The target is a bacterial DNA-binding protein of the MmcQ/YjbR family. The site is a mostly helical surface where acidic side chains sit among leucines, and the binder is a 115-residue nanobody.

Target sequence: MSLLTLEEIKATCLAKAGSSAGYPFGEGTLVFKVLDRMFALISEDENPLRLNLKCDPEDAQALRAQYPAIIPGYHMNKRHWNSLLLDGSLPEKLVHELIDHSYQLVVAKMSQAQQRKLRAVDRGS

Starting nanobody: QVQLVESGGALVQPGGSLRLSCAASGFTDGFFAMRWYRQAPGKEREWVAGMMSSVGVTSYEDSVKGRFTISRDDARNTVYLQMNSLKPEDTAVYYCNVFQFGDYWGQGTQVTVSS

Co-folded model of the target and the binder:
């Protein structure tokens, strides 16, 4: 059984500046976006919960080598996405850092105008 | 802002050892990754090693596995690259990189492995 709940993952993702959640692929897969770009997906109806996060390829390989519960991204680009099985074996601090890593990677690819927009939202909140 | 200062590059004989340092400051709260890259003359800059911020997960390019070790001194906010069993092919300018909402680079430090 995972130590992290669906509610905790939702709260962590939605605390990110400019984030939103929805079901663009239909019921069962909750998608978190920053502006219009995905940074996290969670399969709500799986046990354990499966959390898909973006990651640099070299870091993704190292994580998979060290943690059996981190596997190549399900239905995602396997070079840049991992699936985290939230079965209680992953340190909670690691899961939070990987969510932040995914968010930062998506934001870093945005234009300077978009990044300024996110900074303005963060300061206004 | 993130600021990076590398040091420790030198001329060393094949089979020798060298330790590079990267003093880092200016991080915001949250995730950051510290990495080493290198660039040999006439080649593209290539990733060598990386370390994630608080969990300490490390990764290495295949040609340096078992010879290079990335480590961190939290008290000094400094990242190290210990390089053992150095080969002429390791000759390059070595760059410290931090990722936090984008890439930040130091000026580089020259490592030359030659007899």

All structures and binding effects here are predicted rather than measured, and could be mistaken. Numbering runs sequentially along each chain, not by an antibody scheme, and residues are the binder's unless marked as the target's. Each mutant is built on and compared with the reference, the best design so far.

Q: F99 in CDR3 rests against target Q104, L105 and A108. How does F99Y fare?

A: It is predicted to fare far worse, and no reliable pose emerges. The added hydroxyl may be hard to accommodate against this largely nonpolar patch.

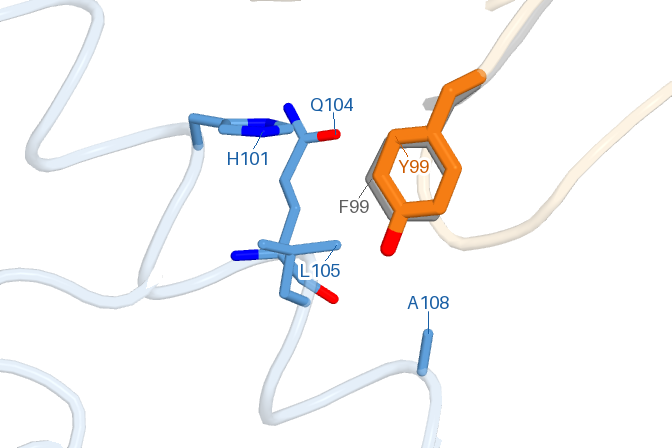
F99Y beside target H101, Q104, L105 and A108, with the old side chain gray, the new one orange and target residues blue. The close-ups each come from a single predicted structure, whose polar contacts are dashed; the text follows the consensus of the predictions, so the two can differ.

Q: D29 in CDR1 has no steady contact. In CDR3, Q100 grazes target Q104, while F101 lies against target Y103, Q104 and V107. Does D29S+Q100Y+F101Y make the binder stick better?

A: Yes, predicted binding improves, and this becomes the reference. The edited positions keep much the same contacts, including a backbone hydrogen bond from Y101 to target Q104. The contacts don't explain the gain, and no single edit can take credit.

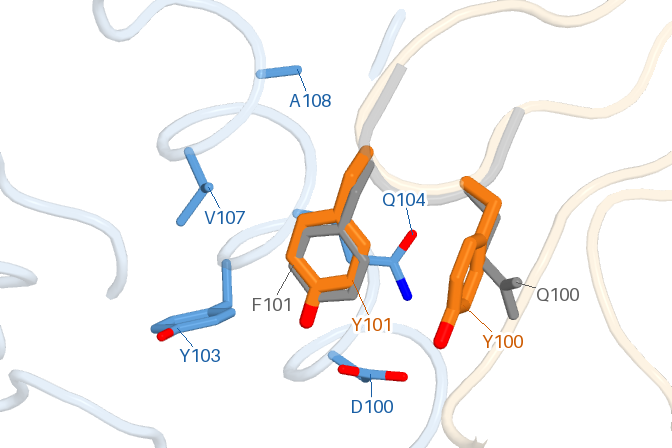
Q100Y+F101Y near target D100, Y103, Q104, V107 and A108.

Q: S54 in CDR2 hydrogen-bonds to target E97 through backbone and side chain. Which way would binding move with S54N?

A: Downward, the prediction says. Asparagine still bonds to target E97, but the backbone bond disappears, suggesting that the smaller serine lets the loop sit closer.

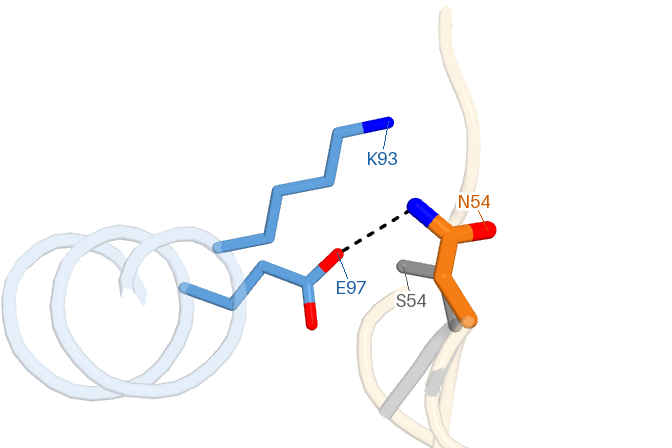
S54N near target K93 and E97.

Q: V55 in CDR2 leans on target L94. How does V55W compare with the reference?

A: It fares worse in the prediction. Tryptophan keeps that contact and also reaches target E97, but its bulk may crowd the loop.

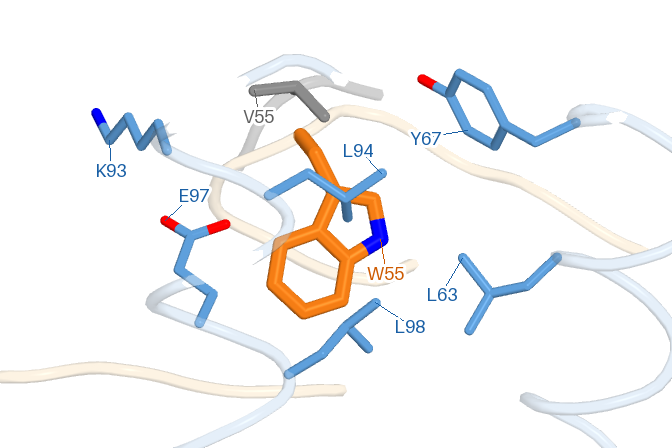
V55W among target L63, Y67, K93, L94, E97 and L98.

Q: Y101 covers target Y103, Q104 and V107. Does Y101S strengthen binding?

A: No, computed binding is far worse. Serine hydrogen-bonds to target Q104 but gives up the ring's packing, which probably matters more.

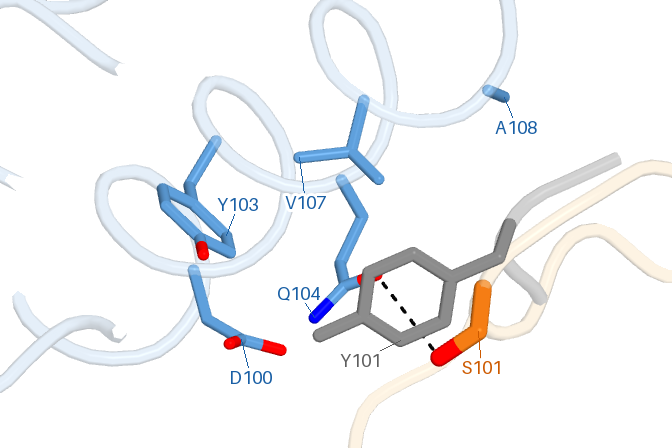
Y101S near target Y103, Q104 and V107.

Q: With Y101 on that same patch, where would Y101F take binding?

A: Probably nowhere; predicted binding stays about flat, so tyrosine remains. Phenylalanine makes the same contacts, implying that the ring matters and the hydroxyl adds little.

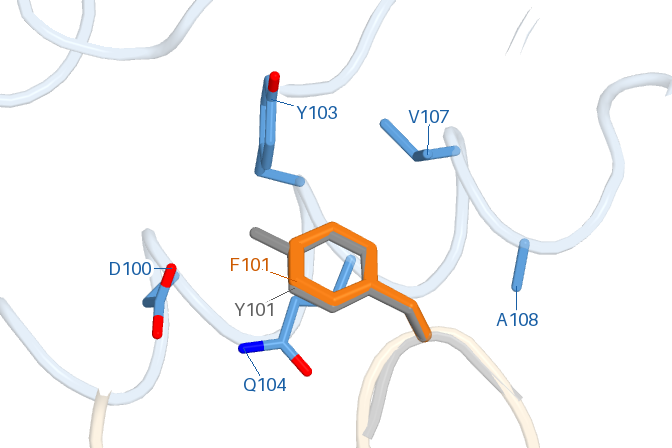
Y101F near target Y103, Q104 and V107.

Q: In the reference, F31 in CDR1 has no steady partner, S59 in CDR2 brushes target A62, and F99 meets target H101, Q104, L105 and A108. How does F31Y+S59M+F99Q fare?

A: It is predicted to fare worse. Y31 reaches target D100 and Q104, and M59 settles on target A62, but Q99 retains only target L105. Losing the F99 ring is a plausible cause, though this mutant cannot separate the edits.

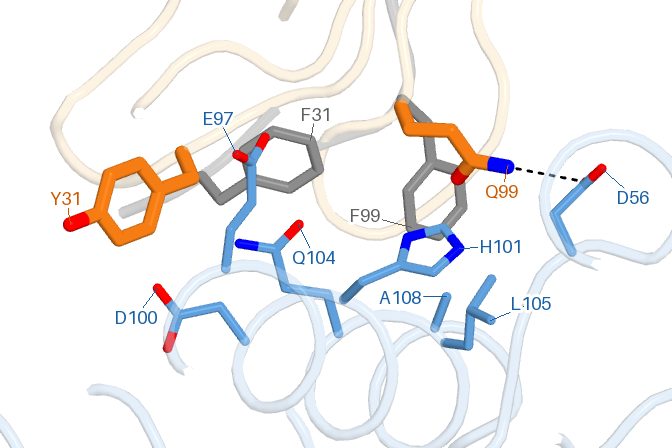
F31Y+F99Q near target D100, H101, Q104, L105 and A108.

Q: Does F99S alone, replacing the ring that spans target H101, Q104, L105 and A108, help the binder stick?

A: No, it makes modelled binding worse. Serine only skims target D56, H101 and Q104, and binder Y101 loses its backbone hydrogen bond. The ring may both fill this patch and steady CDR3.

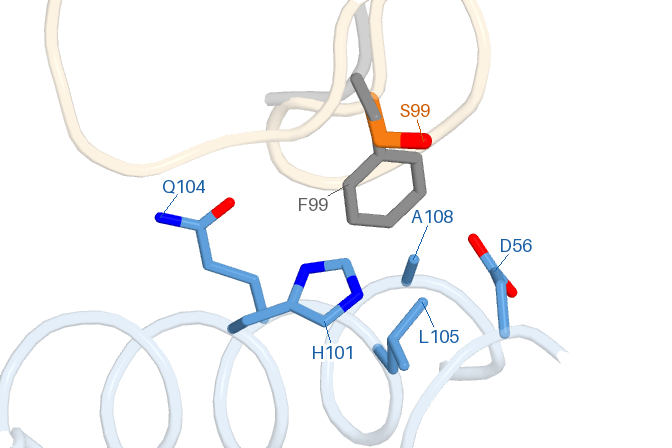
F99S near target D56, H101, Q104, L105 and A108.

Q: S53 in CDR2 hydrogen-bonds to target E97. If the reference acquires S53T, which way does binding go?

A: It is expected to stay about level, and serine is kept. Threonine makes no steady contact, and S54 loses its backbone bond to target E97. New contacts, W47 with target E58 and V57 with target Q66, may compensate.

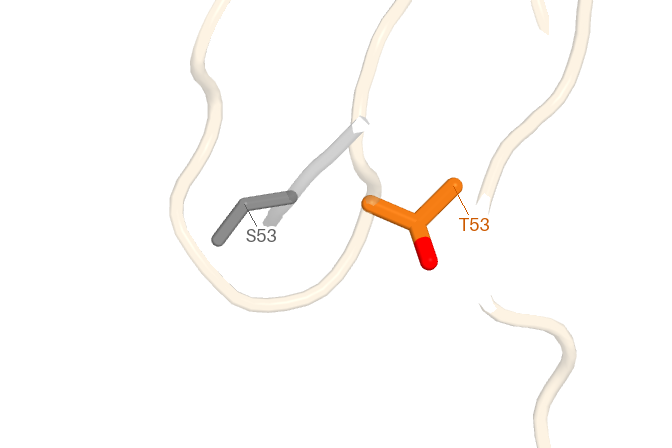
S53T, with the old binder laid onto the new pose and no target residue close enough to draw.

Q: R35 in CDR1 forms salt bridges with target D56 and D59, F31 has no lasting contact, and T58 in CDR2 grazes target A62. How does F31R+R35N+T58N do?

A: Far worse, by prediction, with no dependable pose to inspect. Removing the positive charge facing those aspartates is a likely contributor, but the other edits may share the blame.

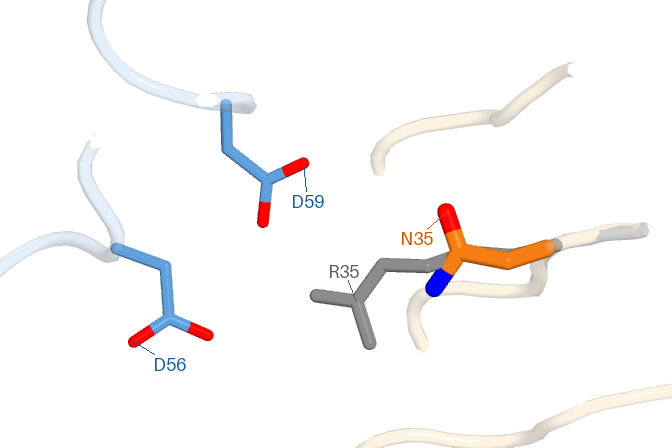
R35N near target D56 and D59, with the mutant laid onto the earlier design's pose.

Q: Y101 lies across target Y103, Q104 and V107. Does Y101V tighten binding?

A: No, it makes predicted binding far worse. Valine touches only target A108, and the backbone bond to target Q104 is gone. Being nonpolar is apparently not enough here without the reach of a ring.

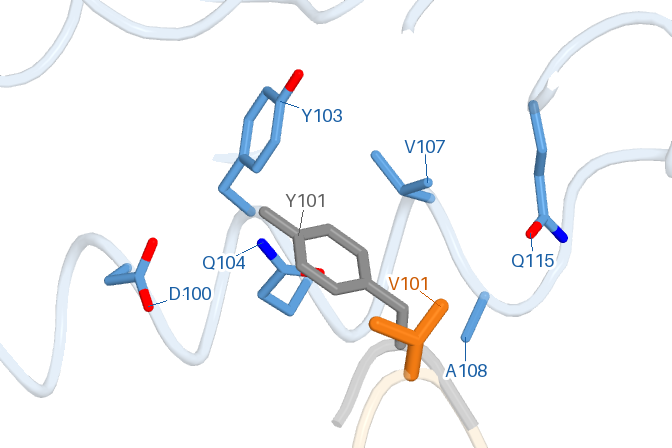
Y101V near target Y103, Q104, V107 and A108.

Q: M52 in CDR2 sits against target D59 and L63. Which way would M52I move binding?

A: Upward, as modelled, and the edit is carried forward. Isoleucine touches the same residues, while V57 shifts from target L63 to target Q66 and Y67, and framework W47 meets target E58. The stiffer, branched side chain may seat the loop better.

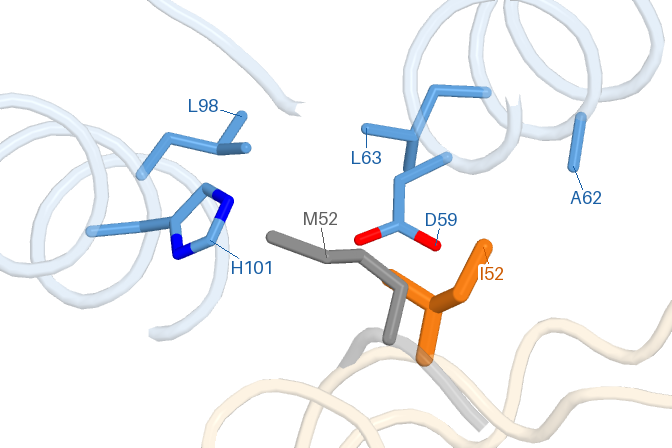
M52I near target D59, A62, L63, L98 and H101.

Q: F32 in CDR1 nestles among target D59, E97, L98 and H101. How does F32L fare?

A: It is predicted to fare better and becomes the reference. Leucine keeps all those partners except target E97. G30 gains a backbone bond to target Q104 as Y101 loses its own, and V55 leaves target L94. A smaller nonpolar side chain may let CDR1 settle closer.

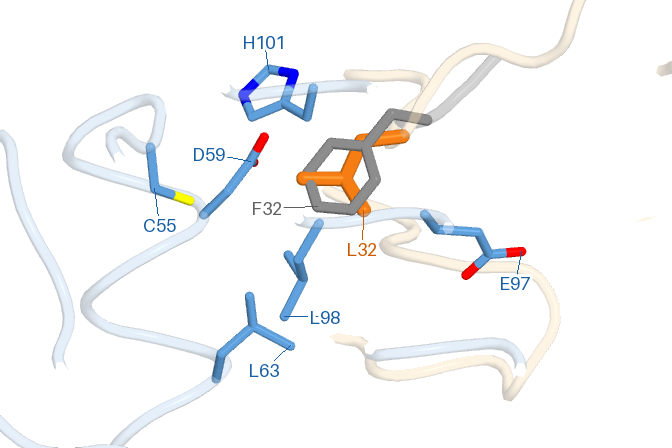
F32L among target D59, L63, E97, L98 and H101.

Q: R35 pairs with target D56 and D59. Does R35T alone improve the grip?

A: No, computed binding is worse. Threonine finds no lasting partner, probably because it has neither the length nor the charge to engage the aspartates.

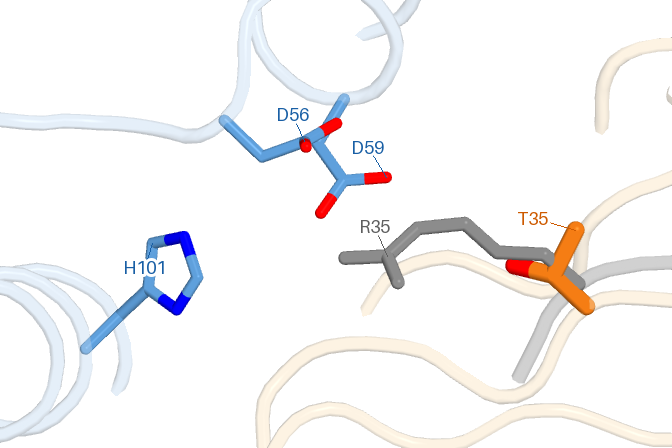
R35T near target D56, D59 and H101.

Q: Y100 only brushes target Q104. Where would binding go with Y100F?

A: It is expected to stay roughly flat, so tyrosine remains. Phenylalanine rests more fully against target Q104, but that contact seems to add little.

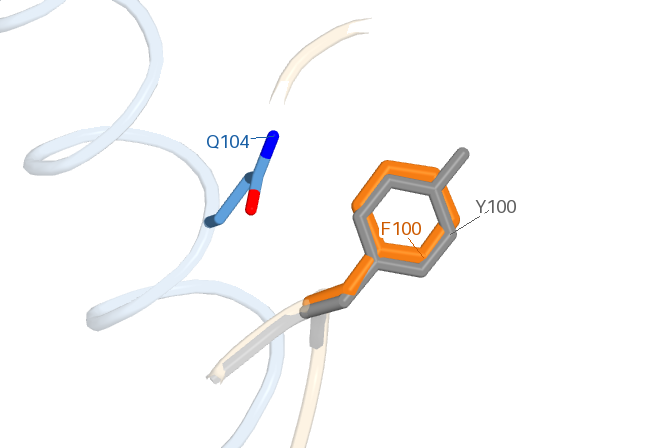
Y100F beside target Q104.

Q: L32 meets target D59, L98 and H101, R35 bridges to target D56 and D59, and S54 hydrogen-bonds to target E97. How does L32T+R35Y+S54E compare?

A: It fares far worse in the prediction and yields no trustworthy pose. Reduced packing, lost salt bridges and a negative charge beside target E97 could each contribute.

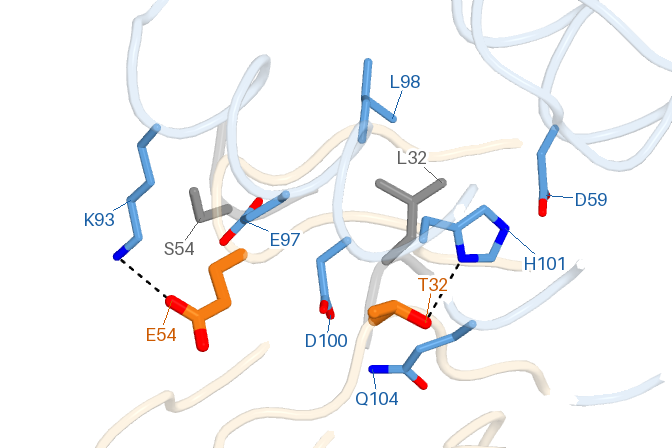
L32T+S54E near target D59, K93, E97, L98 and H101.

The best design overall carries D29S+F32L+M52I+Q100Y+F101Y and is predicted to bind far better than the starting nanobody.

Final nanobody: QVQLVESGGALVQPGGSLRLSCAASGFTSGFLAMRWYRQAPGKEREWVAGMISSVGVTSYEDSVKGRFTISRDDARNTVYLQMNSLKPEDTAVYYCNVFYYGDYWGQGTQVTVSS

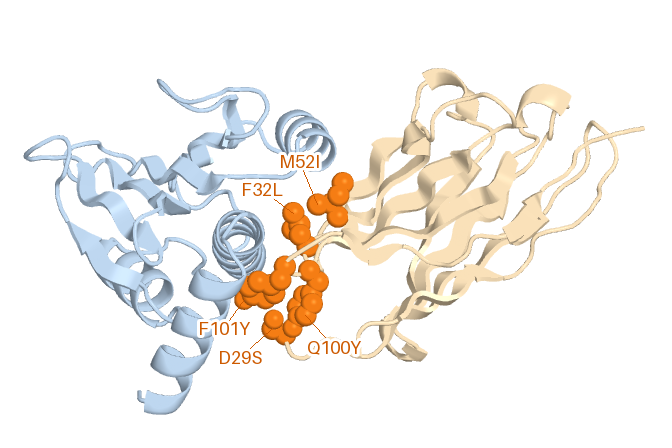
The final complex, with the target pale blue, the binder pale orange and the side chains that differ from the start as orange spheres.

So what does this target want? The predictions favor two aromatic rings in CDR3: phenylalanine at 99 against target L105 and A108, and tyrosine or phenylalanine at 101 against target Y103 and V107. They favor arginine at 35 facing target D56 and D59, branched nonpolar side chains at 32 (leucine) and 52 (isoleucine), and a small serine at 54 to hydrogen-bond with target E97. Positions 53 and 100 tolerate conservative swaps. The changes to avoid, as modelled, are removing either ring, adding a hydroxyl at 99, dropping the charge at 35, and putting larger side chains at 54 or 55.